# Recognition of Clostridium Cas2 by a helical minibinder

A tryptophan, flanked by a serine and a glycine on a β-strand, was the landmark of this site on the CRISPR-associated protein Cas2 from Clostridium. Mutants of a 75-residue minibinder were compared one by one with the working design, the best found up to that point. All structures, and all verdicts on binding, were computed rather than measured.

Target sequence: MNVYLITYHLDHHQHDENDNLSRKIKSLGSWGHVMPSAWIVTTSMTSEEIKSSIETVIEANTLFFISKITPDHAGFLHKGALPWISECVNKDSESSDS

Starting binder sequence: MTEEEAEELLEKAKKKVPGASEEELKKLVEEFIKEYGGEEGSKYQVINIVAEALAEKKKISFDEAMDILYDALEQ

The two are predicted to dock like this:
Amino acid sequence: MNVYLITYHLDHHQHDENDNLSRKIKSLGSWGHVMPSAWIVTTSMTSEEIKSSIETVIEANTLFFISKITPDHAGFLHKGALPWISECVNKDSESSDS
Amino acid sequence: MTEEEAEELLEKAKKKVPGASEEELKKLVEEFIKEYGGEEGSKYQVINIVAEALAEKKKISFDEAMDILYDALEQ
Repeated sequence: MNVYLITYHLDHHQHDENDNLSRKIKSLGSWGHVMPSAWIVTTSMTSEEIKSSIETVIEANTLFFISKITPDHAGFLHKGALPWISECVNKDSESSDS
Repeated sequence: MTEEEAEELLEKAKKKVPGASEEELKKLVEEFIKEYGGEEGSKYQVINIVAEALAEKKKISFDEAMDILYDALEQ
């Protein structure tokens, strides 16, 4: 299992695209919506597989970015989010691969 | 929590959030946390899932739903 940050940029009047993208992200695995346009997802998929899935539901020019989360992360989020991200990353790091 | 537990929680939340007052939402979230949460991270995930149900049923954005739930829990 891998833990990813997925972030993107949508304007407030792109309701259909936002709904479709949200549904797609939830289908990838265990999820947390940590910021308006940022999600943490635990999935067995690679970042390229996630990219391909997201591309099926967004416009060609929609900006987005996917990055694997490591134990070296920090932030200020809603109460409980950072502990949850930590739990996700710790399970992912069980199979250390240096 | 497991994906199965998350789907079960989402289904339950969708049935209970329609017509719930802010006070009822707080009680609902606290009960779900007791049922599905165990550690601090699981509590966050419960809140996220209830917010999804609230957003869908109330036809509001997820951000608005999250704001409502966190405000309710501050009581």

The target's tryptophan, W31, belonged to the strand running from S30 to M35, with the helical K26 nearby. The site also took in the target's H78–G80 loop and the helical residues A81, P83, W84 and E87. The starting binder met this surface mainly with helices 3 and 4.

## A6Q and Y44F

The paired replacements A6Q and Y44F were computed to be strongly favorable. In binder helix 1, A6 had made no steady contact, whereas the longer Q6 lay against the target's S30 and W31 and hydrogen-bonded to S30 and the W31 backbone. In helix 3, F44 gave up the tyrosine's hydrogen bond to the target's H33 backbone but still rested on V34, G80, A81 and W84.

The new reach of helix 1 was a plausible source of the gain, although this mutant could not separate the replacements. Both entered the working design.

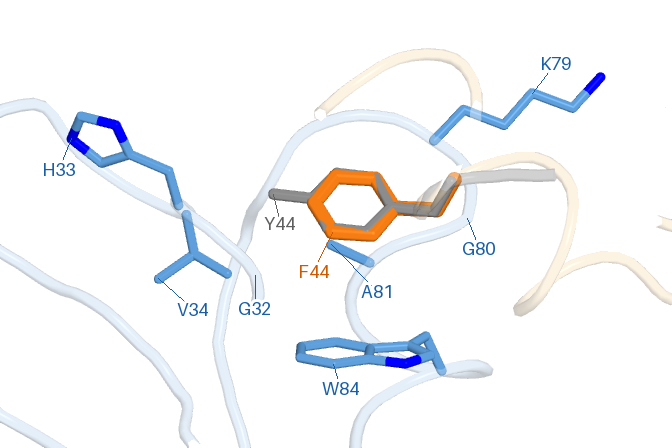
Y44F near the target's H33, V34, G80, A81 and W84, with the old side chain gray, the new one orange and target residues blue. Here and below, any dashes link polar atoms that lie close in one sampled model; the discussion ignores those that don't recur across predictions.

## G38E

G38E gave a mutant expected to be a much stronger binder. Neither glycine nor glutamate at this binder loop position contacted the target steadily. Elsewhere, the binder's F62 gained contact with the target's M35, while its E40 left G80 and its Q45 lost a hydrogen bond to S30.

These shifts did not explain so large a gain, though replacing a flexible glycine may have steadied the loop. E38 was carried forward.

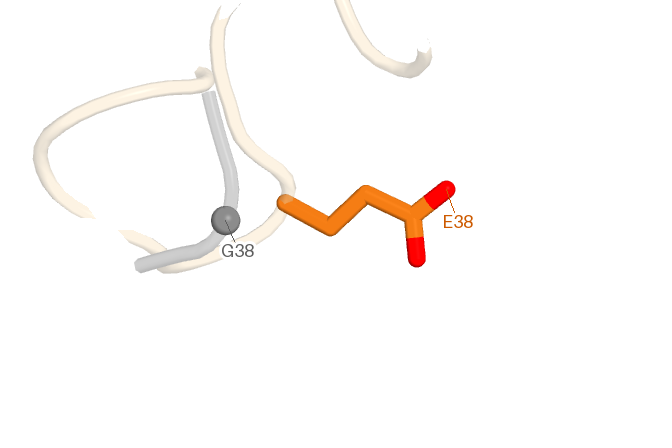
G38E, with no target residue close enough to be drawn.

## Q6L and F62H

Together, Q6L and F62H were computed to be highly unfavorable. L6 still touched the target's S30 and W31 but could not form the glutamine's hydrogen bonds. In binder helix 4, H62 kept the phenylalanine's contact with the target's H33 and lost that with M35, perhaps because a smaller, more polar ring suited methionine poorly. Either replacement could have been responsible, and neither was kept.

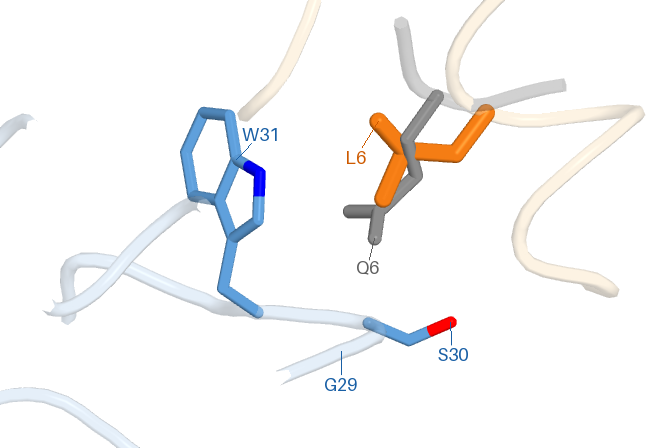
Q6L beside the target's G29, S30 and W31.

## F44L and E52P

The mutant carrying F44L and E52P was expected to be a far weaker binder. It could not be placed reliably on the target, so its contacts were unknown. It had lost the ring that covered the target's G80, A81 and W84, along with a glutamate that formed a salt bridge to K26, lay against W31 and hydrogen-bonded to H33. Proline may also have distorted binder helix 3. The pair was discarded.

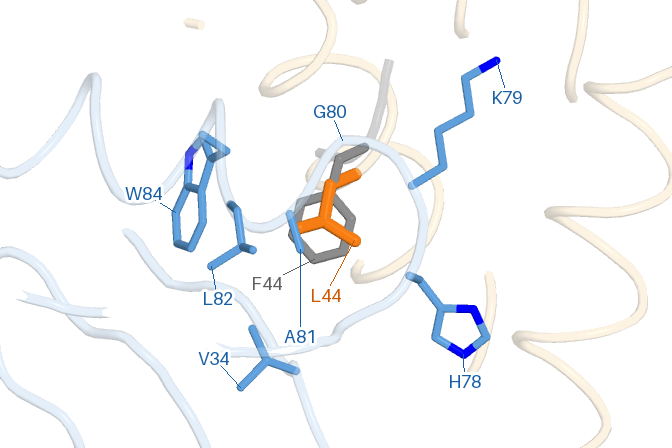
F44L near the target's V34, G80, A81 and W84, with the mutant laid onto the earlier design's pose.

## N48L

N48L was computed to be very unfavorable. The asparagine, in binder helix 3, had rested on the target's G32 and H33 and hydrogen-bonded to the H33 backbone. Leucine is similar in size but offers no polar partner to a strand's backbone, which may have been the difficulty. With no trustworthy pose for the mutant, this remained an inference. N48 stayed.

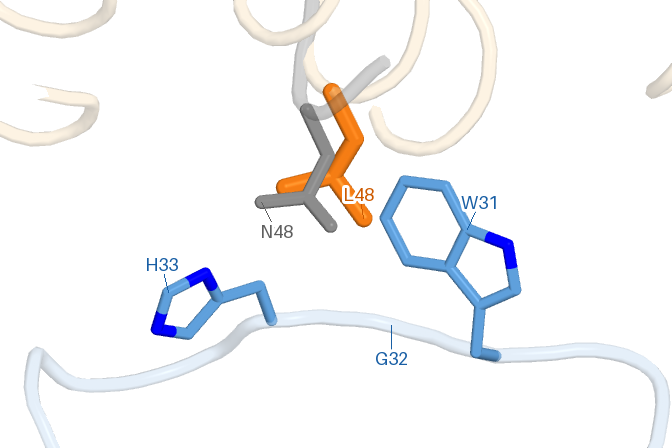
N48L beside the target's W31, G32 and H33.

## F44I and D63L

Combining F44I with D63L produced what was expected to be a much weaker binder, and its placement on the target was uncertain. Isoleucine lacks the flat face that F44 had presented to the target's G80, A81 and W84, and it favors helices less. Leucine displaced a helix 4 aspartate that had touched the target's P36. Their separate costs were unknown, and both were set aside.

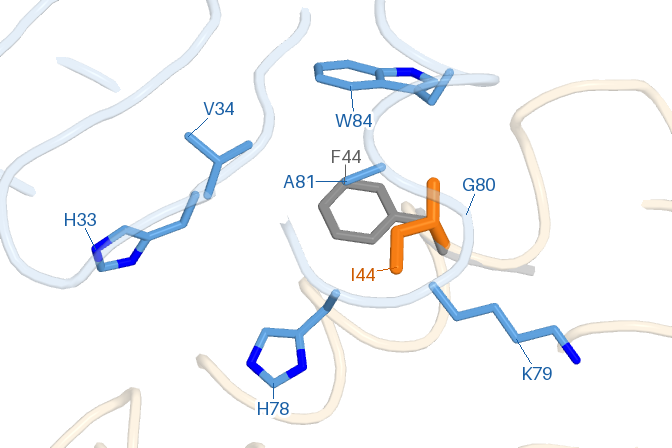
F44I near the target's V34, G80, A81 and W84, with the mutant superimposed on the earlier design's pose.

## F62D and M66R

F62D with M66R was computed to be strongly unfavorable. D62 formed a salt bridge with the target's K26 and a hydrogen bond with H33, but gave up the phenylalanine's contact with M35. R66 stayed against the target's H78, as methionine had, and added a hydrogen bond to the H33 backbone. Meanwhile, in binder helix 1, Q6 lost its hold on the target's W31 and E3 left G29.

Charged groups shed water at a cost when they enter an interface, and the new polar contacts may not have repaid it. The working design was unchanged.

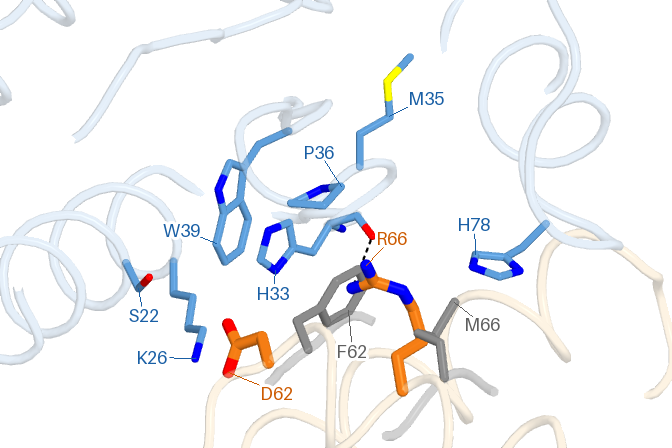
F62D and M66R among the target's K26, H33, M35, P36 and H78.

## F62I

The F62I mutant was expected to be a stronger binder. Isoleucine preserved the contacts with the target's H33 and M35 and added P36. The binder's D67 also gained a hydrogen bond to the target's H78, while its F44 slipped off V34.

A branched hydrocarbon apparently fitted the methionine and proline better than a flat ring did. This agreed with the poor showing of the H62 and D62 mutants, although each had carried another replacement. I62 joined the working design.

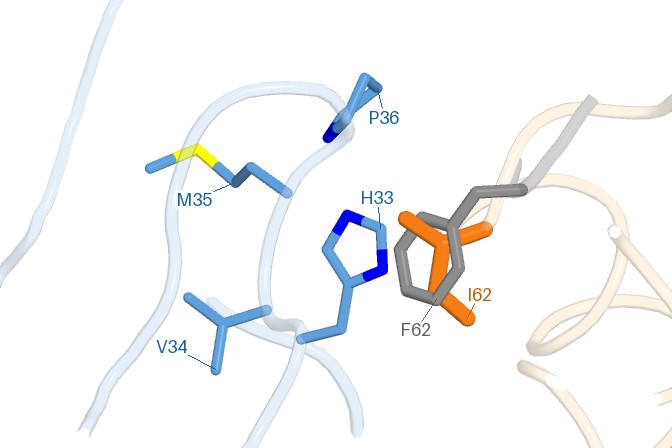
F62I against the target's H33, V34, M35 and P36.

## E52G

E52G was computed to be unfavorable. Glycine made no steady contact, forfeiting the salt bridge to the target's K26, the packing against W31 and the hydrogen bond to H33. It may also have loosened binder helix 3. The glutamate was retained.

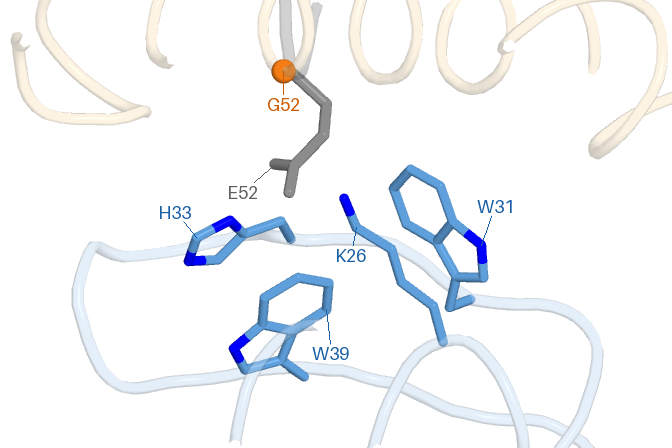
E52G near the target's K26, W31, H33 and W39.

## L10K

With L10K, the binder was expected to be far weaker. The helix 1 leucine had only grazed the target's K26 and W31, and lysine made no steady contact. Nearby, the binder's Q6 traded a hydrogen bond with W31 for one with S30.

Such small changes hardly accounted for the loss. Leucine may have supported the binder's own fold, or a positive charge may have been unwelcome near the target's K26. L10 remained.

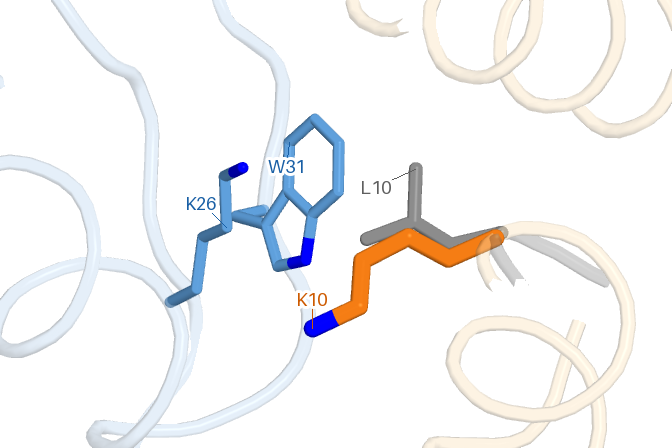
L10K near the target's K26 and W31.

## E52R

The charge reversal E52R was computed to be highly unfavorable. Arginine lay against the target's W31, H33 and W39 and still hydrogen-bonded to H33, but it put a positive charge beside K26, where the salt bridge had been. That this mutant fared worse than the glycine one suggested that repulsion added to the cost of losing the attraction. It was not adopted.

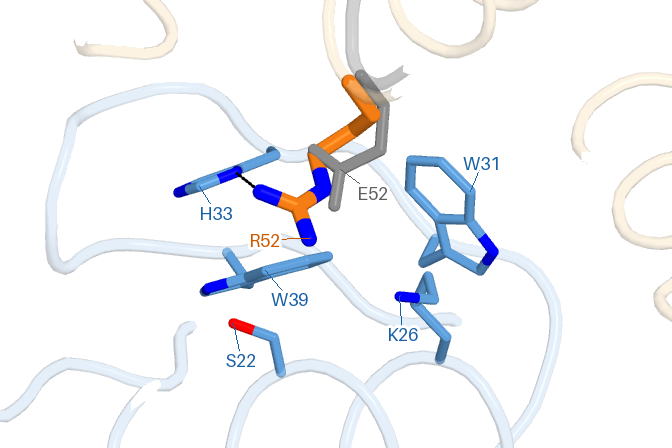
E52R among the target's K26, W31, H33 and W39.

## E56M

E56M was computed to be essentially neutral. Glutamate and methionine alike, one turn beyond E52 in binder helix 3, merely brushed the target's K26. The negative charge seemed too peripheral to matter much, and the working design kept E56.

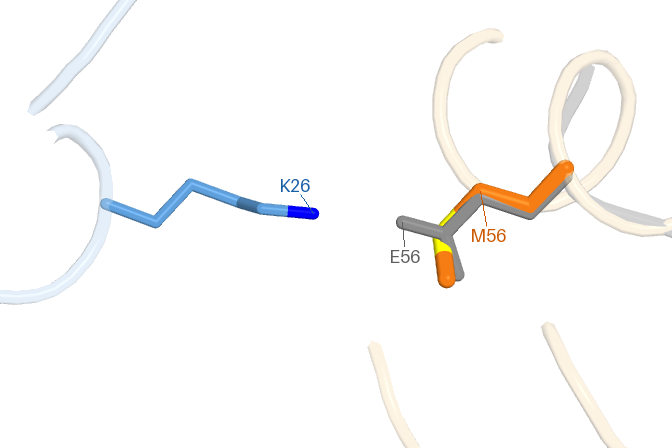
E56M near the target's K26.

## M66W

M66W yielded a mutant expected to be a weaker binder. Tryptophan touched the target's H78, as methionine had, but its neighbors in binder helix 4 changed partners. D67 lost its hydrogen bond to H78, and Y70 gave up its packing and backbone hydrogen bond at the target's K79, bonding to H78 instead. The bulky ring probably disturbed the fit along this target loop, and M66 was kept.

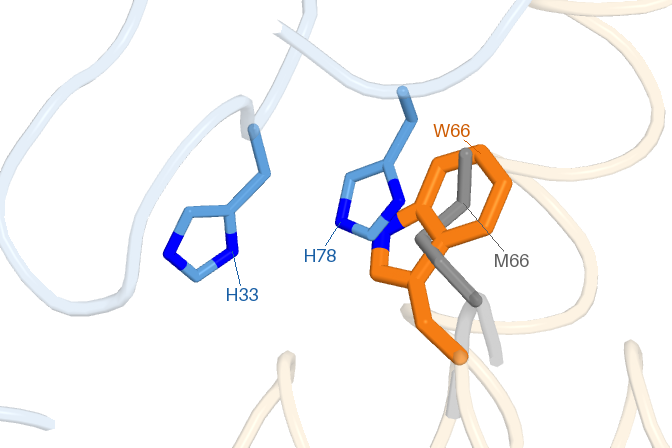
M66W beside the target's H33 and H78.

## N48L in the I62 background

Made in the working design that now carried I62, N48L was again computed to be very unfavorable. This time a pose was available. Leucine occupied the asparagine's place on the target's G32 and H33, without the hydrogen bond to the H33 backbone, and the binder's Q6 also lost a hydrogen bond to W31. Filling the space was apparently no substitute for satisfying the backbone, so N48 stayed.

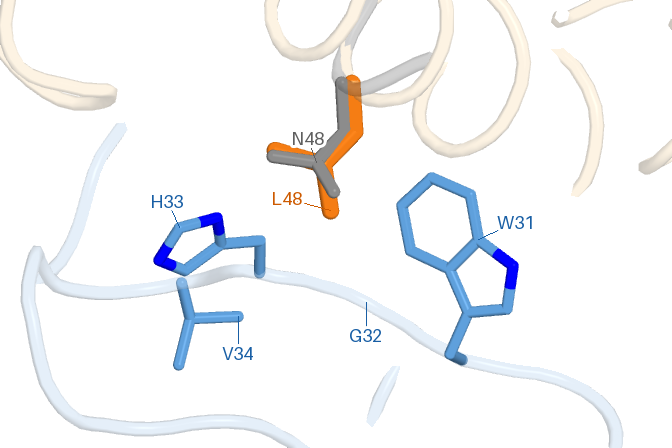
N48L against the target's W31, G32, H33 and V34.

## E52H

The E52H mutant was expected to be a weaker binder. Histidine hydrogen-bonded to the target's K26 and H33 and packed against K26, W31 and W39, but as a largely neutral group it formed no salt bridge.

The single replacements at this position thus followed charge: negative glutamate did best, glycine and histidine did worse, and positive arginine did worst. E52 was retained.

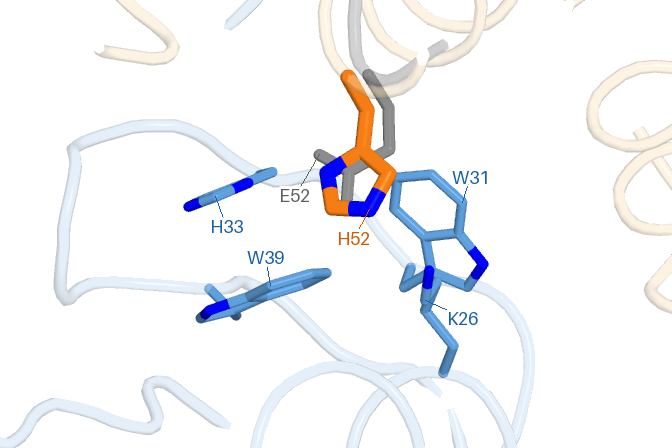
E52H among the target's K26, W31, H33 and W39.

## Q6M and Y70W

Q6M and Y70W together left predicted binding about the same. M6 lay against the target's S30 and W31 without the glutamine's hydrogen bonds to W31. In binder helix 4, W70 kept the packing and backbone hydrogen bond at the target's K79 but lost contact with H78.

Both positions may have tolerated the change, or a gain may have offset a loss. In this pairing, at least, the hydrogen bonds of Q6 were dispensable. Neither replacement was carried forward.

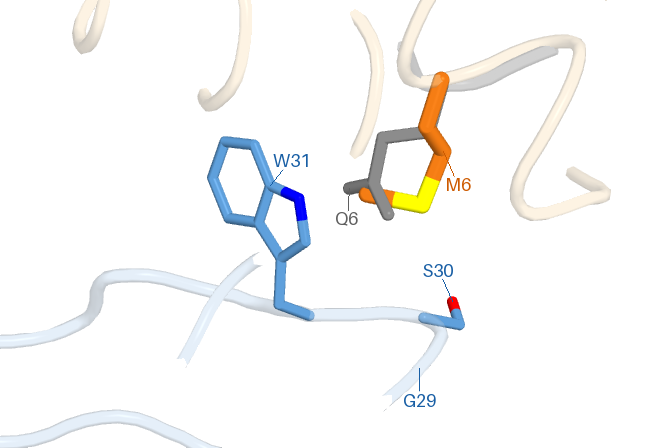
Q6M beside the target's G29, S30 and W31.

## F44Y

The reversion F44Y was computed to make little difference. Tyrosine covered the target's G80, A81 and W84 just as phenylalanine did, and its original hydrogen bond to the H33 backbone did not return. The hydroxyl seemed unimportant, which pointed to A6Q as the likelier source of the first mutant's gain, though the background had since changed. F44 remained.

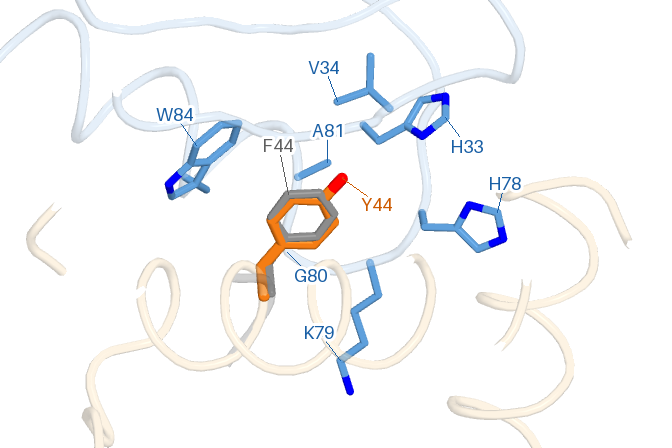
F44Y near the target's H33, G80, A81 and W84.

## E56V

E56V was expected to give neither a stronger nor a weaker binder. The shorter valine lost even the glutamate's glancing contact with the target's K26. As with methionine, the result suggested that this binder position contributed little, and E56 was left in place.

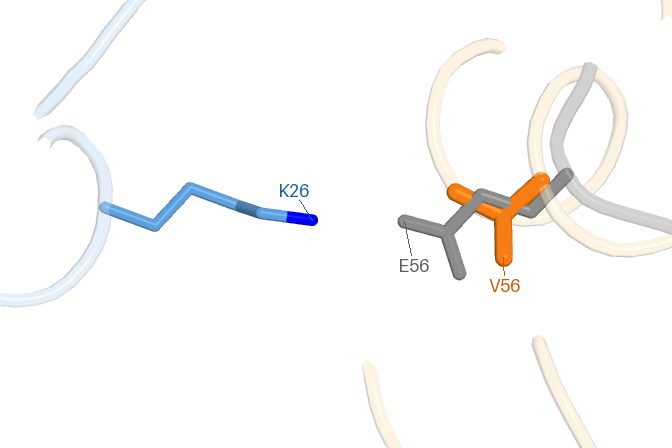
E56V near the target's K26.

## E40L and D63G

E40L combined with D63G was computed to be strongly unfavorable. In binder helix 3, L40 lost the glutamate's contact with the target's P83. In helix 4, G63 lost the aspartate's contact with P36 and only skimmed H78. The binder's Q6 and E3 also came away from the target's W31 and G29, although its E74 gained a salt bridge to K79.

Such scattered changes suggested a shifted pose, which could not be attributed to either replacement alone. Both were dropped.

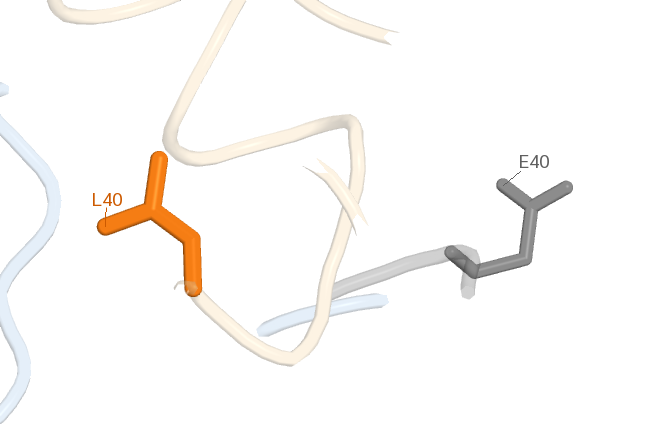
E40L, with the old binder laid onto the new pose and no target residue near enough to be drawn.

## The final design

The best design overall carried A6Q, G38E, Y44F and F62I. It was expected to be a much stronger binder than the starting design, and its interface was predicted with confidence.

Final binder sequence: MTEEEQEELLEKAKKKVPGASEEELKKLVEEFIKEYGEEEGSKFQVINIVAEALAEKKKISIDEAMDILYDALEQ

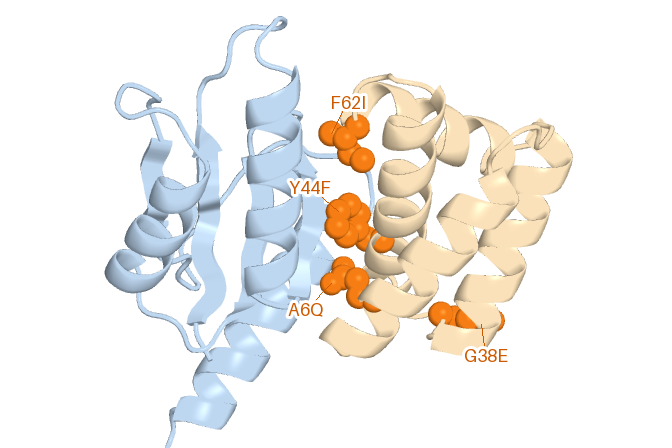
The whole final complex, with the target pale blue, the binder pale orange and side chains that differ from the start shown as orange spheres.

## What the target wants from a binder

The predictions favored matching each part of the target's strand with its own chemistry. Binder position 48 called for a polar group, here asparagine, able to hydrogen-bond to the H33 backbone. Position 52 called for a negative charge, here glutamate, facing the target's K26. Position 62 did best with hydrophobic isoleucine against the target's M35 and P36. At position 6, a long side chain such as glutamine, or possibly methionine, brought helix 1 onto the target's W31.

Beside the strand, the predictions favored an aromatic ring at binder position 44, phenylalanine or tyrosine, over the target's G80, A81 and W84. They preferred methionine to tryptophan at position 66, where it joined the binder's D67 and Y70 along the target's H78 and K79. The binder's E38 and L10 were also favored despite having little or no direct contact, while position 56 was permissive.

The clearest things to avoid were leucine at binder position 48, loss or reversal of the charge at 52, lysine at 10 and tryptophan at 66. Aliphatic residues at 44, polar ones at 62 and replacements of E40 or D63 appeared only in double mutants, all computed to be unfavorable, so they warranted a more tentative caution.